Scientist: A glutamate on the target pairs with two arginines of the starting binder at once. The target is a putative antitoxin of the TIGR02293 family from Owenweeksia hongkongensis: MNWEVKTKFVHLTANDVVMDNEKVSNSGTNYTYLGGTTQVNEPSEAYGTHSRIKLIRRGLPVQSLTIFLKESGLNRQELGHILQVSPRTMQRYDSNQMLPINVTEKLLMLNDLFEKANDVLGGDSKNISGWLHSTVPALGNQRPLDLLDTYQGFNEVMKVLGRIEWGIAS

The starting design is a 68-residue minibinder: FFFSFIFSIMRRLKRRLKKNPGNKEARDKAREVLKEMEKAVKQAGIPPGDPDYKEYERYLKEIRKLLQ

Folding the sequences together gives this model.
Amino acid sequence: MNWEVKTKFVHLTANDVVMDNEKVSNSGTNYTYLGGTTQVNEPSEAYGTHSRIKLIRRGLPVQSLTIFLKESGLNRQELGHILQVSPRTMQRYDSNQMLPINVTEKLLMLNDLFEKANDVLGGDSKNISGWLHSTVPALGNQRPLDLLDTYQGFNEVMKVLGRIEWGIAS
Amino acid sequence: FFFSFIFSIMRRLKRRLKKNPGNKEARDKAREVLKEMEKAVKQAGIPPGDPDYKEYERYLKEIRKLLQ
């Protein structure tokens, strides 16, 4: 059942790598964790699953929008477009409220995209915002920002980031 | 979600500060983000003594040290 923690380094997977063992060292520090291998580490028993379910049930607090706006450099209209929430609805959230589950999930997806973009385009949030506003030929000359309001558009943008990463890594 | 979200952002801040020491914009942004994080963590109702809260405080201390 436990093959180990070792692979914590790994799982992963979306964000980690690992394998052998590694530990993720610091390279990604992606921490893995979560164990690992598997058979046992059927993640379902690890922490990640239970903690994530609790977080999904609670939602992110409304202040998470402000935190992301300040860190990402997006403005309210841009974030609202991606999250499918009007600026007025965003202003009407009570400060004691949790975000709705669908808004919370979209914000987390967007945060993952920013993590990928941070790795690929450089760490400055202005570079990421600039790219999101630029017309990108691989997206049919559309702005990435204009595609992020749907899951399919999000996937297309992530694919383009992946292609840029591989071209840079050469 | 919440701790994963918060720690993800704190890691990005720390990485930027380490890669760009002395960058005033990055330092000012980190301060603003940390201020909003503190508010959000307080509103999340985390019990006193929670190990994740202690870990969050350790992250804060590390980032503040980079901000000097």
């Amino acid at each position: 059942m436990n093959w180990e923690v070792k692979t914590k380094f790994v799982h992963l997977t979306a964000n980690d790598v690992v394998m052998d063992n590694e530990k993720v060292s610091n390279s990604g520090t992606n921490y893995t964790y979560l164990g690992g291998t598997t058979q046992v580490n059927e993640p379902s028993e690890a922490y990640g699953t239970h903690s994530r379910i609790k977080l999904i049930r609670r939602g992110l607090p409304v202040q998470s929008l402000t935190i992301f706006l300040k860190e990402s450099g997006l403005n309210r209209q841009e974030l609202g477009h991606i999250l499918q929430v009007s600026p007025r609805t965003m202003q009407r959230y009570d400060s004691n409220q949790m975000l709705p589950i669908n808004v919370t999930e979209k914000l987390l997806m967007l945060n993952d995209l920013f993590e990928k973009a941070n790795d690929v385009l450089g760490g400055d949030s202005k570079n990421i915002s600039g790219w999101l506003h630029s017309t990108v030929p691989a997206l049919g000359n559309q702005r990435p920002l204009d595609l992020l309001d749907t899951y399919q558009g999000f996937n297309e943008v992530m694919k383009v980031l992946g292609r840029i990463e591989w071209g840079i890594a050469s | 979600f919440f701790f994963s979200f918060i720690f993800s952002i704190m890691r990005r801040l720390k990485r930027r500060l380490k890669k760009n020491p002395g960058n005033k914009e990055a330092r000012d942004k980190a301060r603003e983000v940390l201020k909003e994080m503190e508010k959000a963590v307080k509103q999340a109702g985390i019990p006193p003594g929670d190990p994740d809260y202690k870990e969050y405080e350790r992250y804060l201390k590390e980032i503040r040290k980079l901000l000097q």

Colleague: That glutamate is Glu71. Every structure and outcome here is computed, with no measured affinity behind it.

Scientist: The binder's Val33, in helix 2, lies against target Lys70 and Glu71. Does V33R reduce affinity?

Colleague: Yes, the predicted drop is large. No reliable binding arrangement emerges. Arginine is probably too long and too charged beside Lys70.

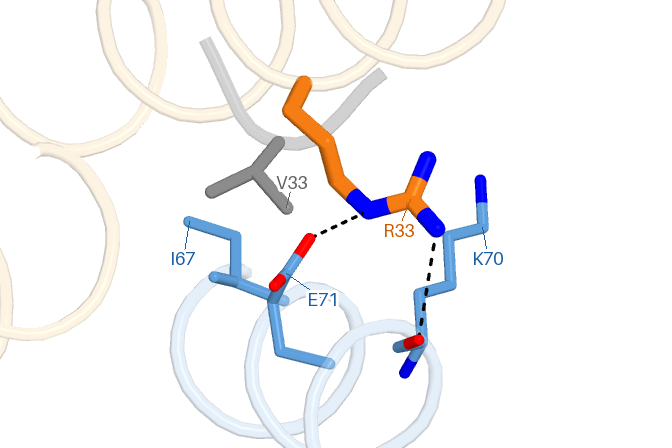
V33R near target Ile67, Lys70 and Glu71, with the old side chain gray, the new one orange and target residues blue. Here and below, any dashes link polar atoms that lie close in one sampled model; only those that persist from model to model count as bonds in the text.

Scientist: Phe5, in helix 1, nestles among target Leu60, Ser64, Phe68, Leu107, Leu108 and Asn111. What verdict would you give F5T?

Colleague: Unfavourable; predicted binding falls sharply. The complex becomes uncertain, presumably because threonine cannot fill this largely hydrophobic pocket.

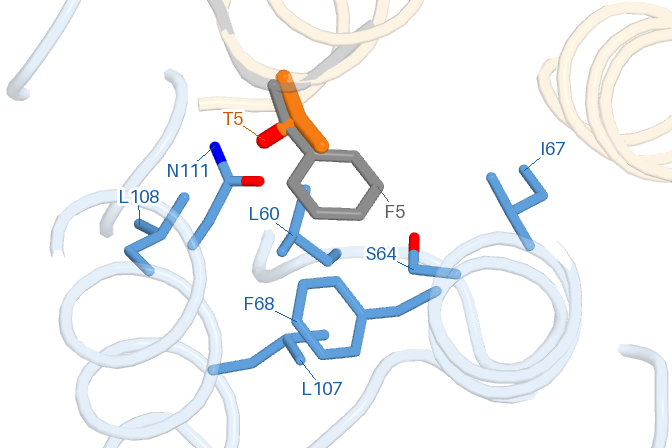
F5T, overlaid on the earlier pose, among target Leu60, Phe68, Leu107 and Leu108.

Scientist: Back to Val33, against target Lys70 and Glu71. Would V33I make the binder better?

Colleague: Probably, yes, and it becomes the current lead. Isoleucine keeps both contacts as the binder shifts. Arg15 gains a hydrogen bond to the target's Asn118 backbone, and Gln43 trades its bond with target Gln63 for contact with Pro61. The extra carbon may fit the side-chain stems of Lys70 and Glu71 more snugly.

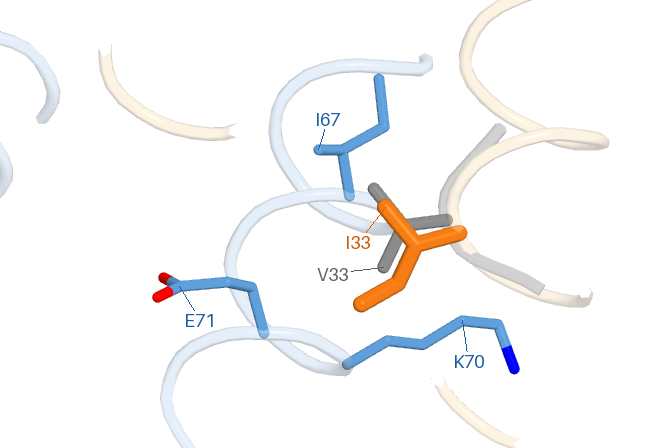
V33I beside target Ile67, Lys70 and Glu71.

Scientist: Met37, in helix 2, touches target Ile67. Does M37V reduce affinity?

Colleague: No, predicted affinity stays about level, so Met37 remains. Valine still reaches Ile67, so a smaller hydrophobe seems sufficient. The binder shifts, gaining contacts at Phe1 and losing some at Phe5 and Ile9.

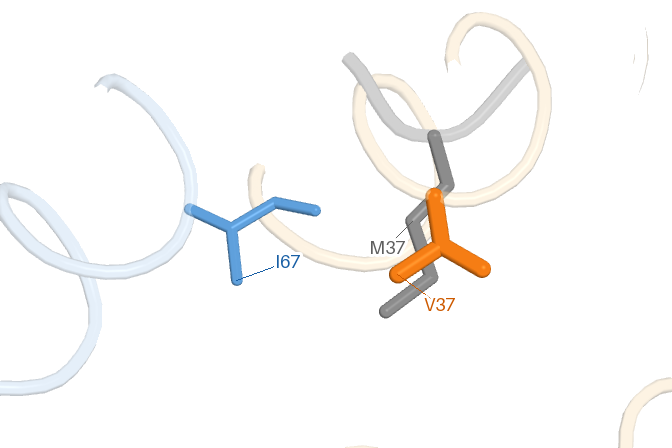
M37V beside target Ile67.

Scientist: Glu36, on the same helix, rests on target Thr66, Ile67 and Lys70. Your verdict on E36L?

Colleague: Unfavourable; modelled binding goes down. Leucine keeps Thr66 and Ile67 but loses Lys70, although the binder's Gln43 regains its bond to Gln63. An acid likely suits that lysine's neighbourhood better.

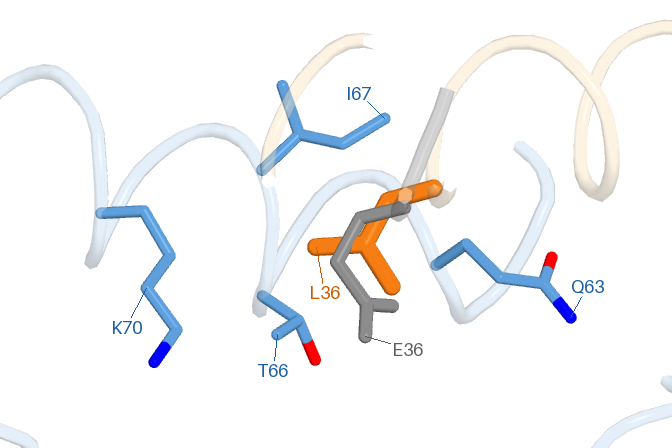
E36L near target Gln63, Thr66, Ile67 and Lys70.

Scientist: Ala44, further along helix 2, only grazes target Pro61. Would A44M improve the binder?

Colleague: Probably, yes; this candidate is now the current lead. Met44 lies against target Arg58 and Pro61, and its backbone hydrogen-bonds to Arg58. It plausibly covers surface that alanine cannot reach. The binder also shifts: Phe1 gains target Ser51 and Arg52, Gln43 regains Gln63, Phe5 loses Phe68, and Arg16 loses its bond to Gly123.

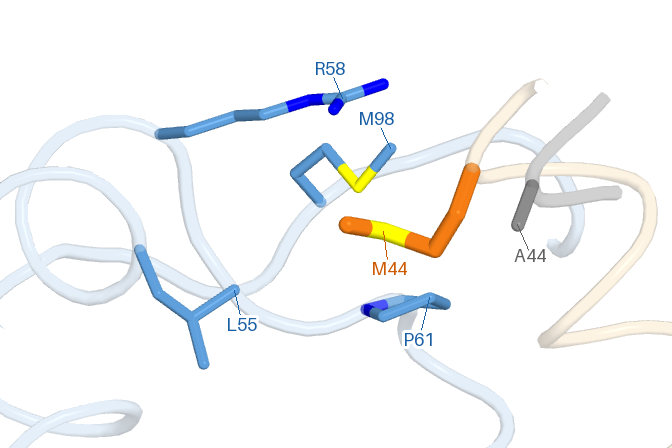
A44M near target Leu55, Arg58, Pro61 and Met98.

Scientist: Ile33 sits on target Lys70 and Glu71. Does I33D reduce affinity?

Colleague: Yes, greatly, in the prediction. Aspartate puts a negative charge beside Glu71, and the binder's Arg12 loses its salt bridge there. Repulsion is the likely cause.

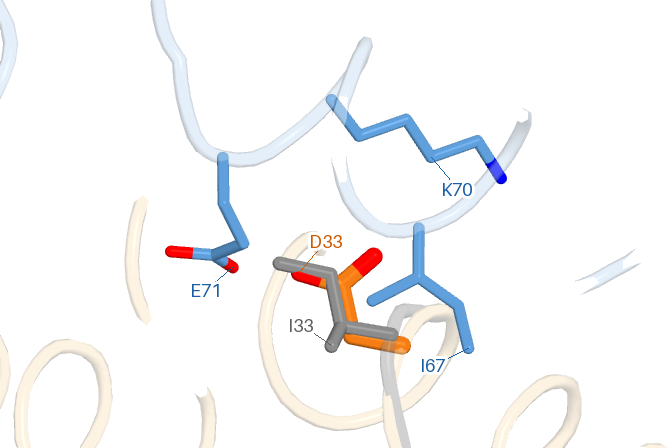
I33D beside target Ile67, Lys70 and Glu71.

Scientist: Lys54, in helix 3, has no lasting contact with the target. How do you judge K54I?

Colleague: Neutral; predicted binding is flat, and the lead stands. Isoleucine makes no steady contact either, which probably explains it.

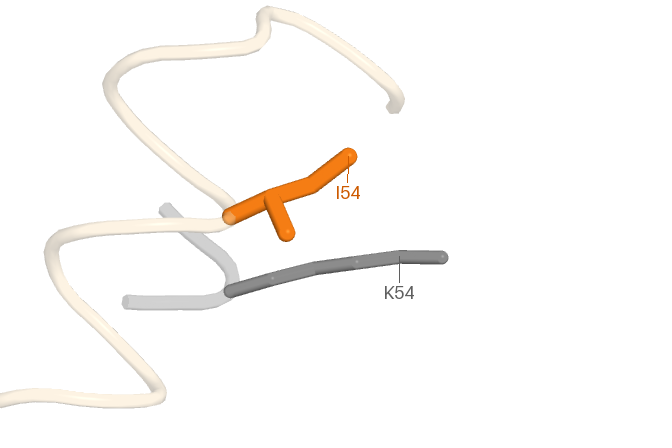
K54I, with no target residue close enough to draw.

Scientist: Would I33M, replacing the isoleucine against target Lys70 and Glu71, make the binder better?

Colleague: Probably not; it looks worse. Methionine touches both, but the binder's Arg15 loses its bond to target Asn118. A compact, branched hydrophobe may seat the helix better than a flexible one.

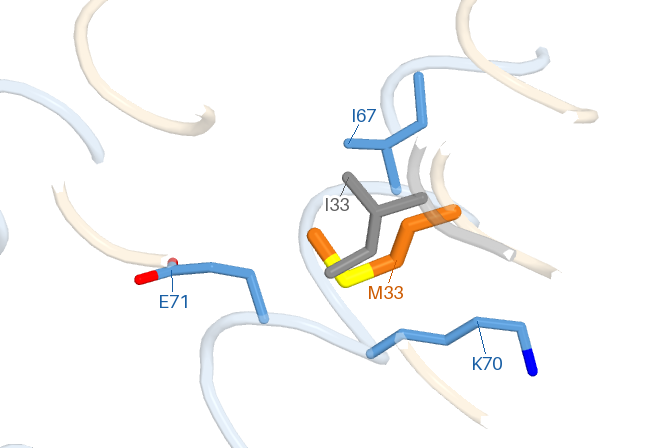
I33M beside target Ile67, Lys70 and Glu71.

Scientist: Phe1, at the binder's loop-like tip, contacts target Ser51, Arg52 and Leu55. Does F1S reduce affinity?

Colleague: No, it raises predicted affinity, and joins V33I and A44M in the current lead. Serine only brushes Ser51 and Leu55, so the contacts don't explain the gain.

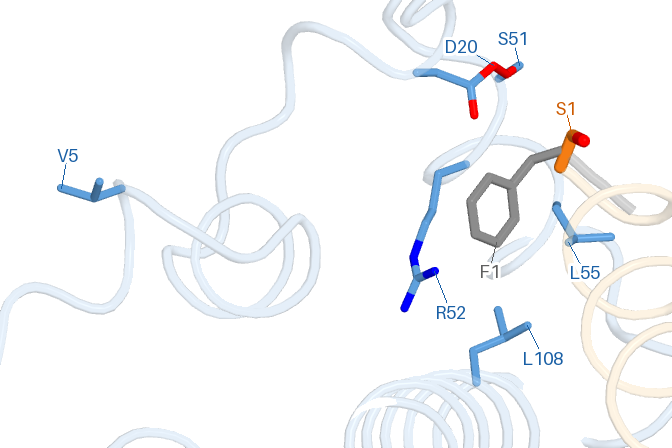
F1S near target Ser51, Arg52, Leu55 and Leu108.

Scientist: Gln43, in helix 2, hydrogen-bonds to target Gln63 and the backbones of Asn96 and Gln97, and leans on Asn96 and Met98. Your verdict on Q43V?

Colleague: Neutral; computed binding hardly moves, so glutamine stays. Valine gives up those bonds but touches Pro61, Asn96 and Met98, while the binder's Phe2 loses target Leu60. The new packing may offset the losses.

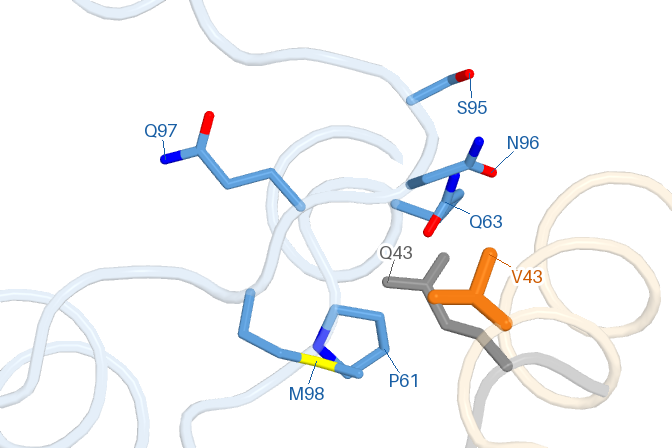
Q43V near target Pro61, Gln63, Asn96 and Met98.

Scientist: Gly49, in a binder loop, makes no persistent target contact. Would G49D help?

Colleague: Probably not; it looks unchanged, and isn't kept. Aspartate also stays clear of the target.

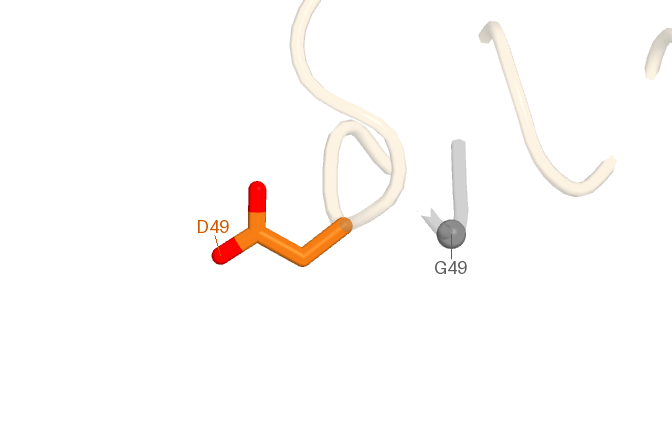
G49D, with no target residue near enough to show.

Scientist: Gln43 still bonds to target Gln63, Asn96 and Gln97. Does Q43I reduce affinity?

Colleague: No, the prediction is about the same, and the lead holds. Isoleucine rests on Pro61 and Met98, again apparently exchanging hydrogen bonds for nonpolar contact.

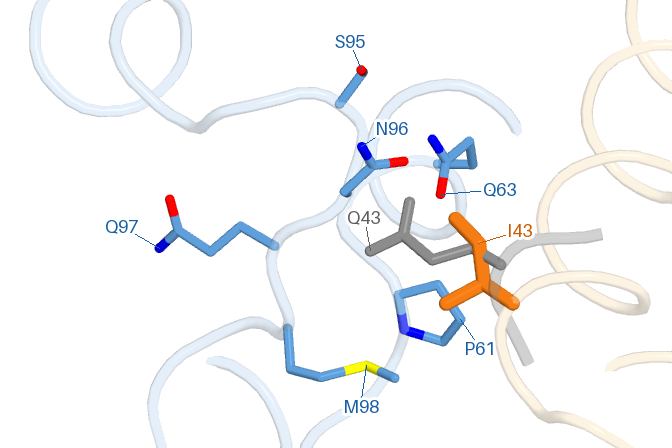
Q43I near target Pro61, Gln63, Gln97 and Met98.

Scientist: Phe5 now contacts target Leu60, Ser64, Leu107, Leu108 and Asn111. What is your verdict on F5G?

Colleague: Unfavourable; predicted binding drops steeply. As with threonine, no dependable complex is found. Glycine would leave the pocket empty and may also loosen the helix.

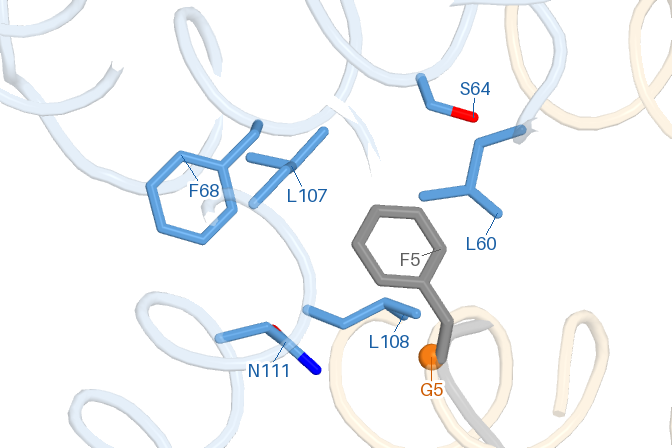
F5G, superimposed on the earlier pose, among target Leu60, Phe68, Leu107 and Leu108.

Scientist: Arg15, in helix 1, bonds to the target's Asn118 backbone and touches Gly122. Would R15M be an improvement?

Colleague: Probably not; it looks level, so arginine stays. Methionine touches target Gly123 instead. The lost bond seems dispensable, so it is unlikely by itself to explain the outcomes at position 33.

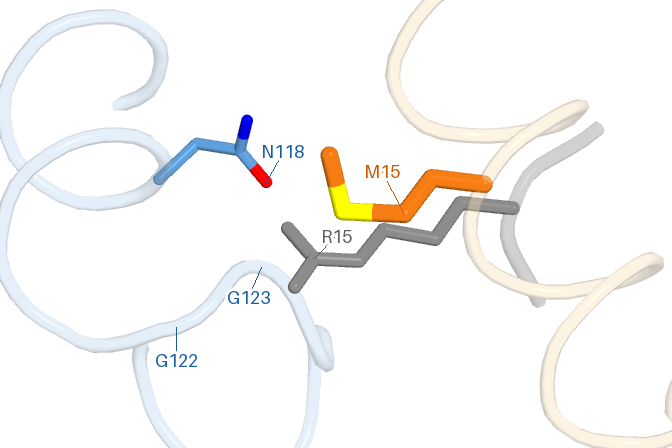
R15M near target Asn118, Gly122 and Gly123.

Scientist: Met44 covers target Arg58 and Pro61, with a backbone bond to Arg58. Does M44W reduce affinity?

Colleague: No, modelled affinity holds, and methionine stays. Tryptophan keeps those contacts and adds target Leu55. The binder's Arg16 gains Gly123 and Ser125, while Gln43 loses Met98. Methionine may already cover the useful surface.

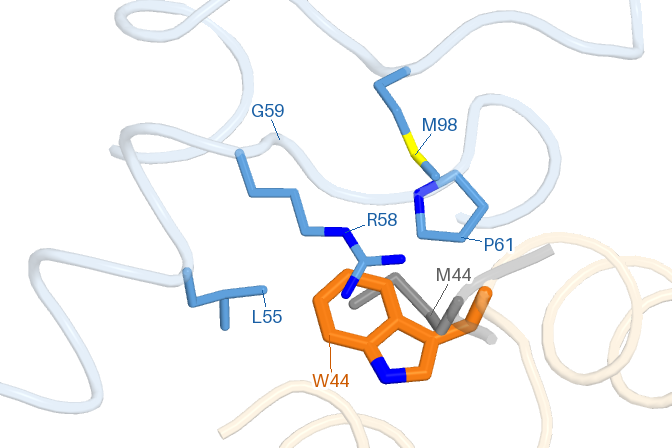
M44W near target Leu55, Arg58, Pro61 and Met98.

Scientist: How would you rate Q43M, replacing the glutamine that bonds to target Gln63, Asn96 and Gln97?

Colleague: Neutral; predicted binding is flat, and the lead is unchanged. Methionine lies along target Pro61, Asn96, Gln97 and Met98, and the binder's Arg15 gains a bond to the Gly122 backbone. Packing again seems to substitute for hydrogen bonds.

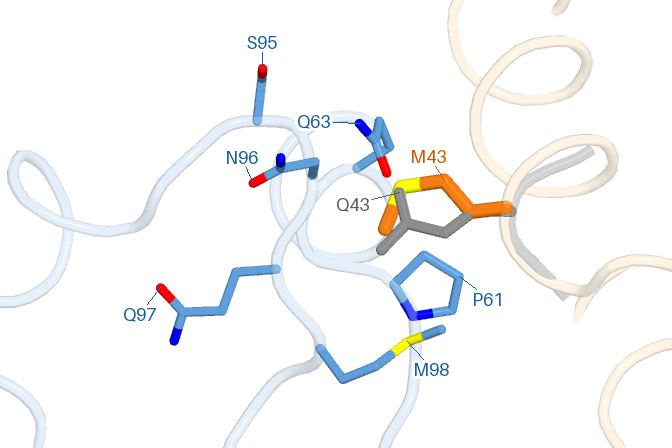
Q43M near target Pro61, Asn96, Gln97 and Met98.

Scientist: Arg16, in helix 1, forms a salt bridge with target Glu71. Would R16K make the binder better?

Colleague: Probably not; it looks much the same, so it isn't adopted. Lysine bonds to the Glu71 backbone and target Ser125 instead, and Arg15 picks up the Gly122 backbone. These may compensate for the bridge.

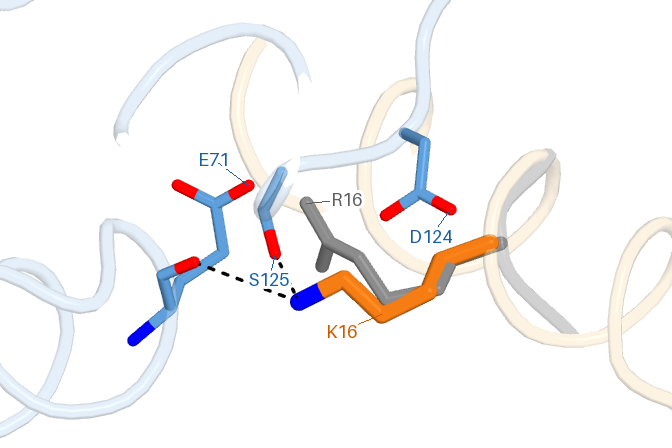
R16K near target Glu71, Asp124 and Ser125.

Scientist: Which design comes out best overall?

Colleague: The one carrying V33I, A44M and F1S, predicted to bind far better than the start, with a confidently modelled interface: SFFSFIFSIMRRLKRRLKKNPGNKEARDKAREILKEMEKAVKQMGIPPGDPDYKEYERYLKEIRKLLQ

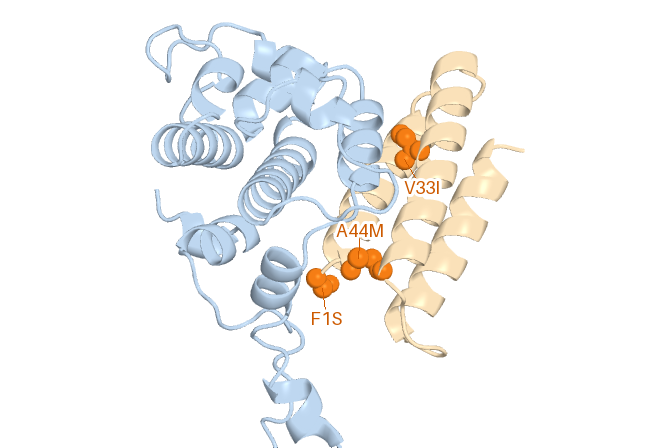
The whole final complex, target pale blue and binder pale orange, with side chains that differ from the start as orange spheres.

Scientist: So what does this target want from a binder?

Colleague: The predictions favour a large hydrophobe at binder position 5, where phenylalanine fills the pocket formed by target Leu60, Leu107 and Leu108. They favour a compact, branched hydrophobe at 33, isoleucine being the best tried, against target Lys70 and Glu71. Position 44 does well with methionine or tryptophan over target Arg58 and Pro61. Glutamate beats leucine at 36, and serine beats phenylalanine at 1.

Around these, the binder's Arg11 pairs with target Glu115, Arg12 with Glu71 and Glu115, and Glu32 with Lys70, while Phe2 and Ile9 add hydrophobic contact, though none of them is tested by replacement. Positions 15, 16, 37 and 43 tolerate the changes tried. Above all, the predictions argue against shrinking Phe5 or putting either charge at position 33.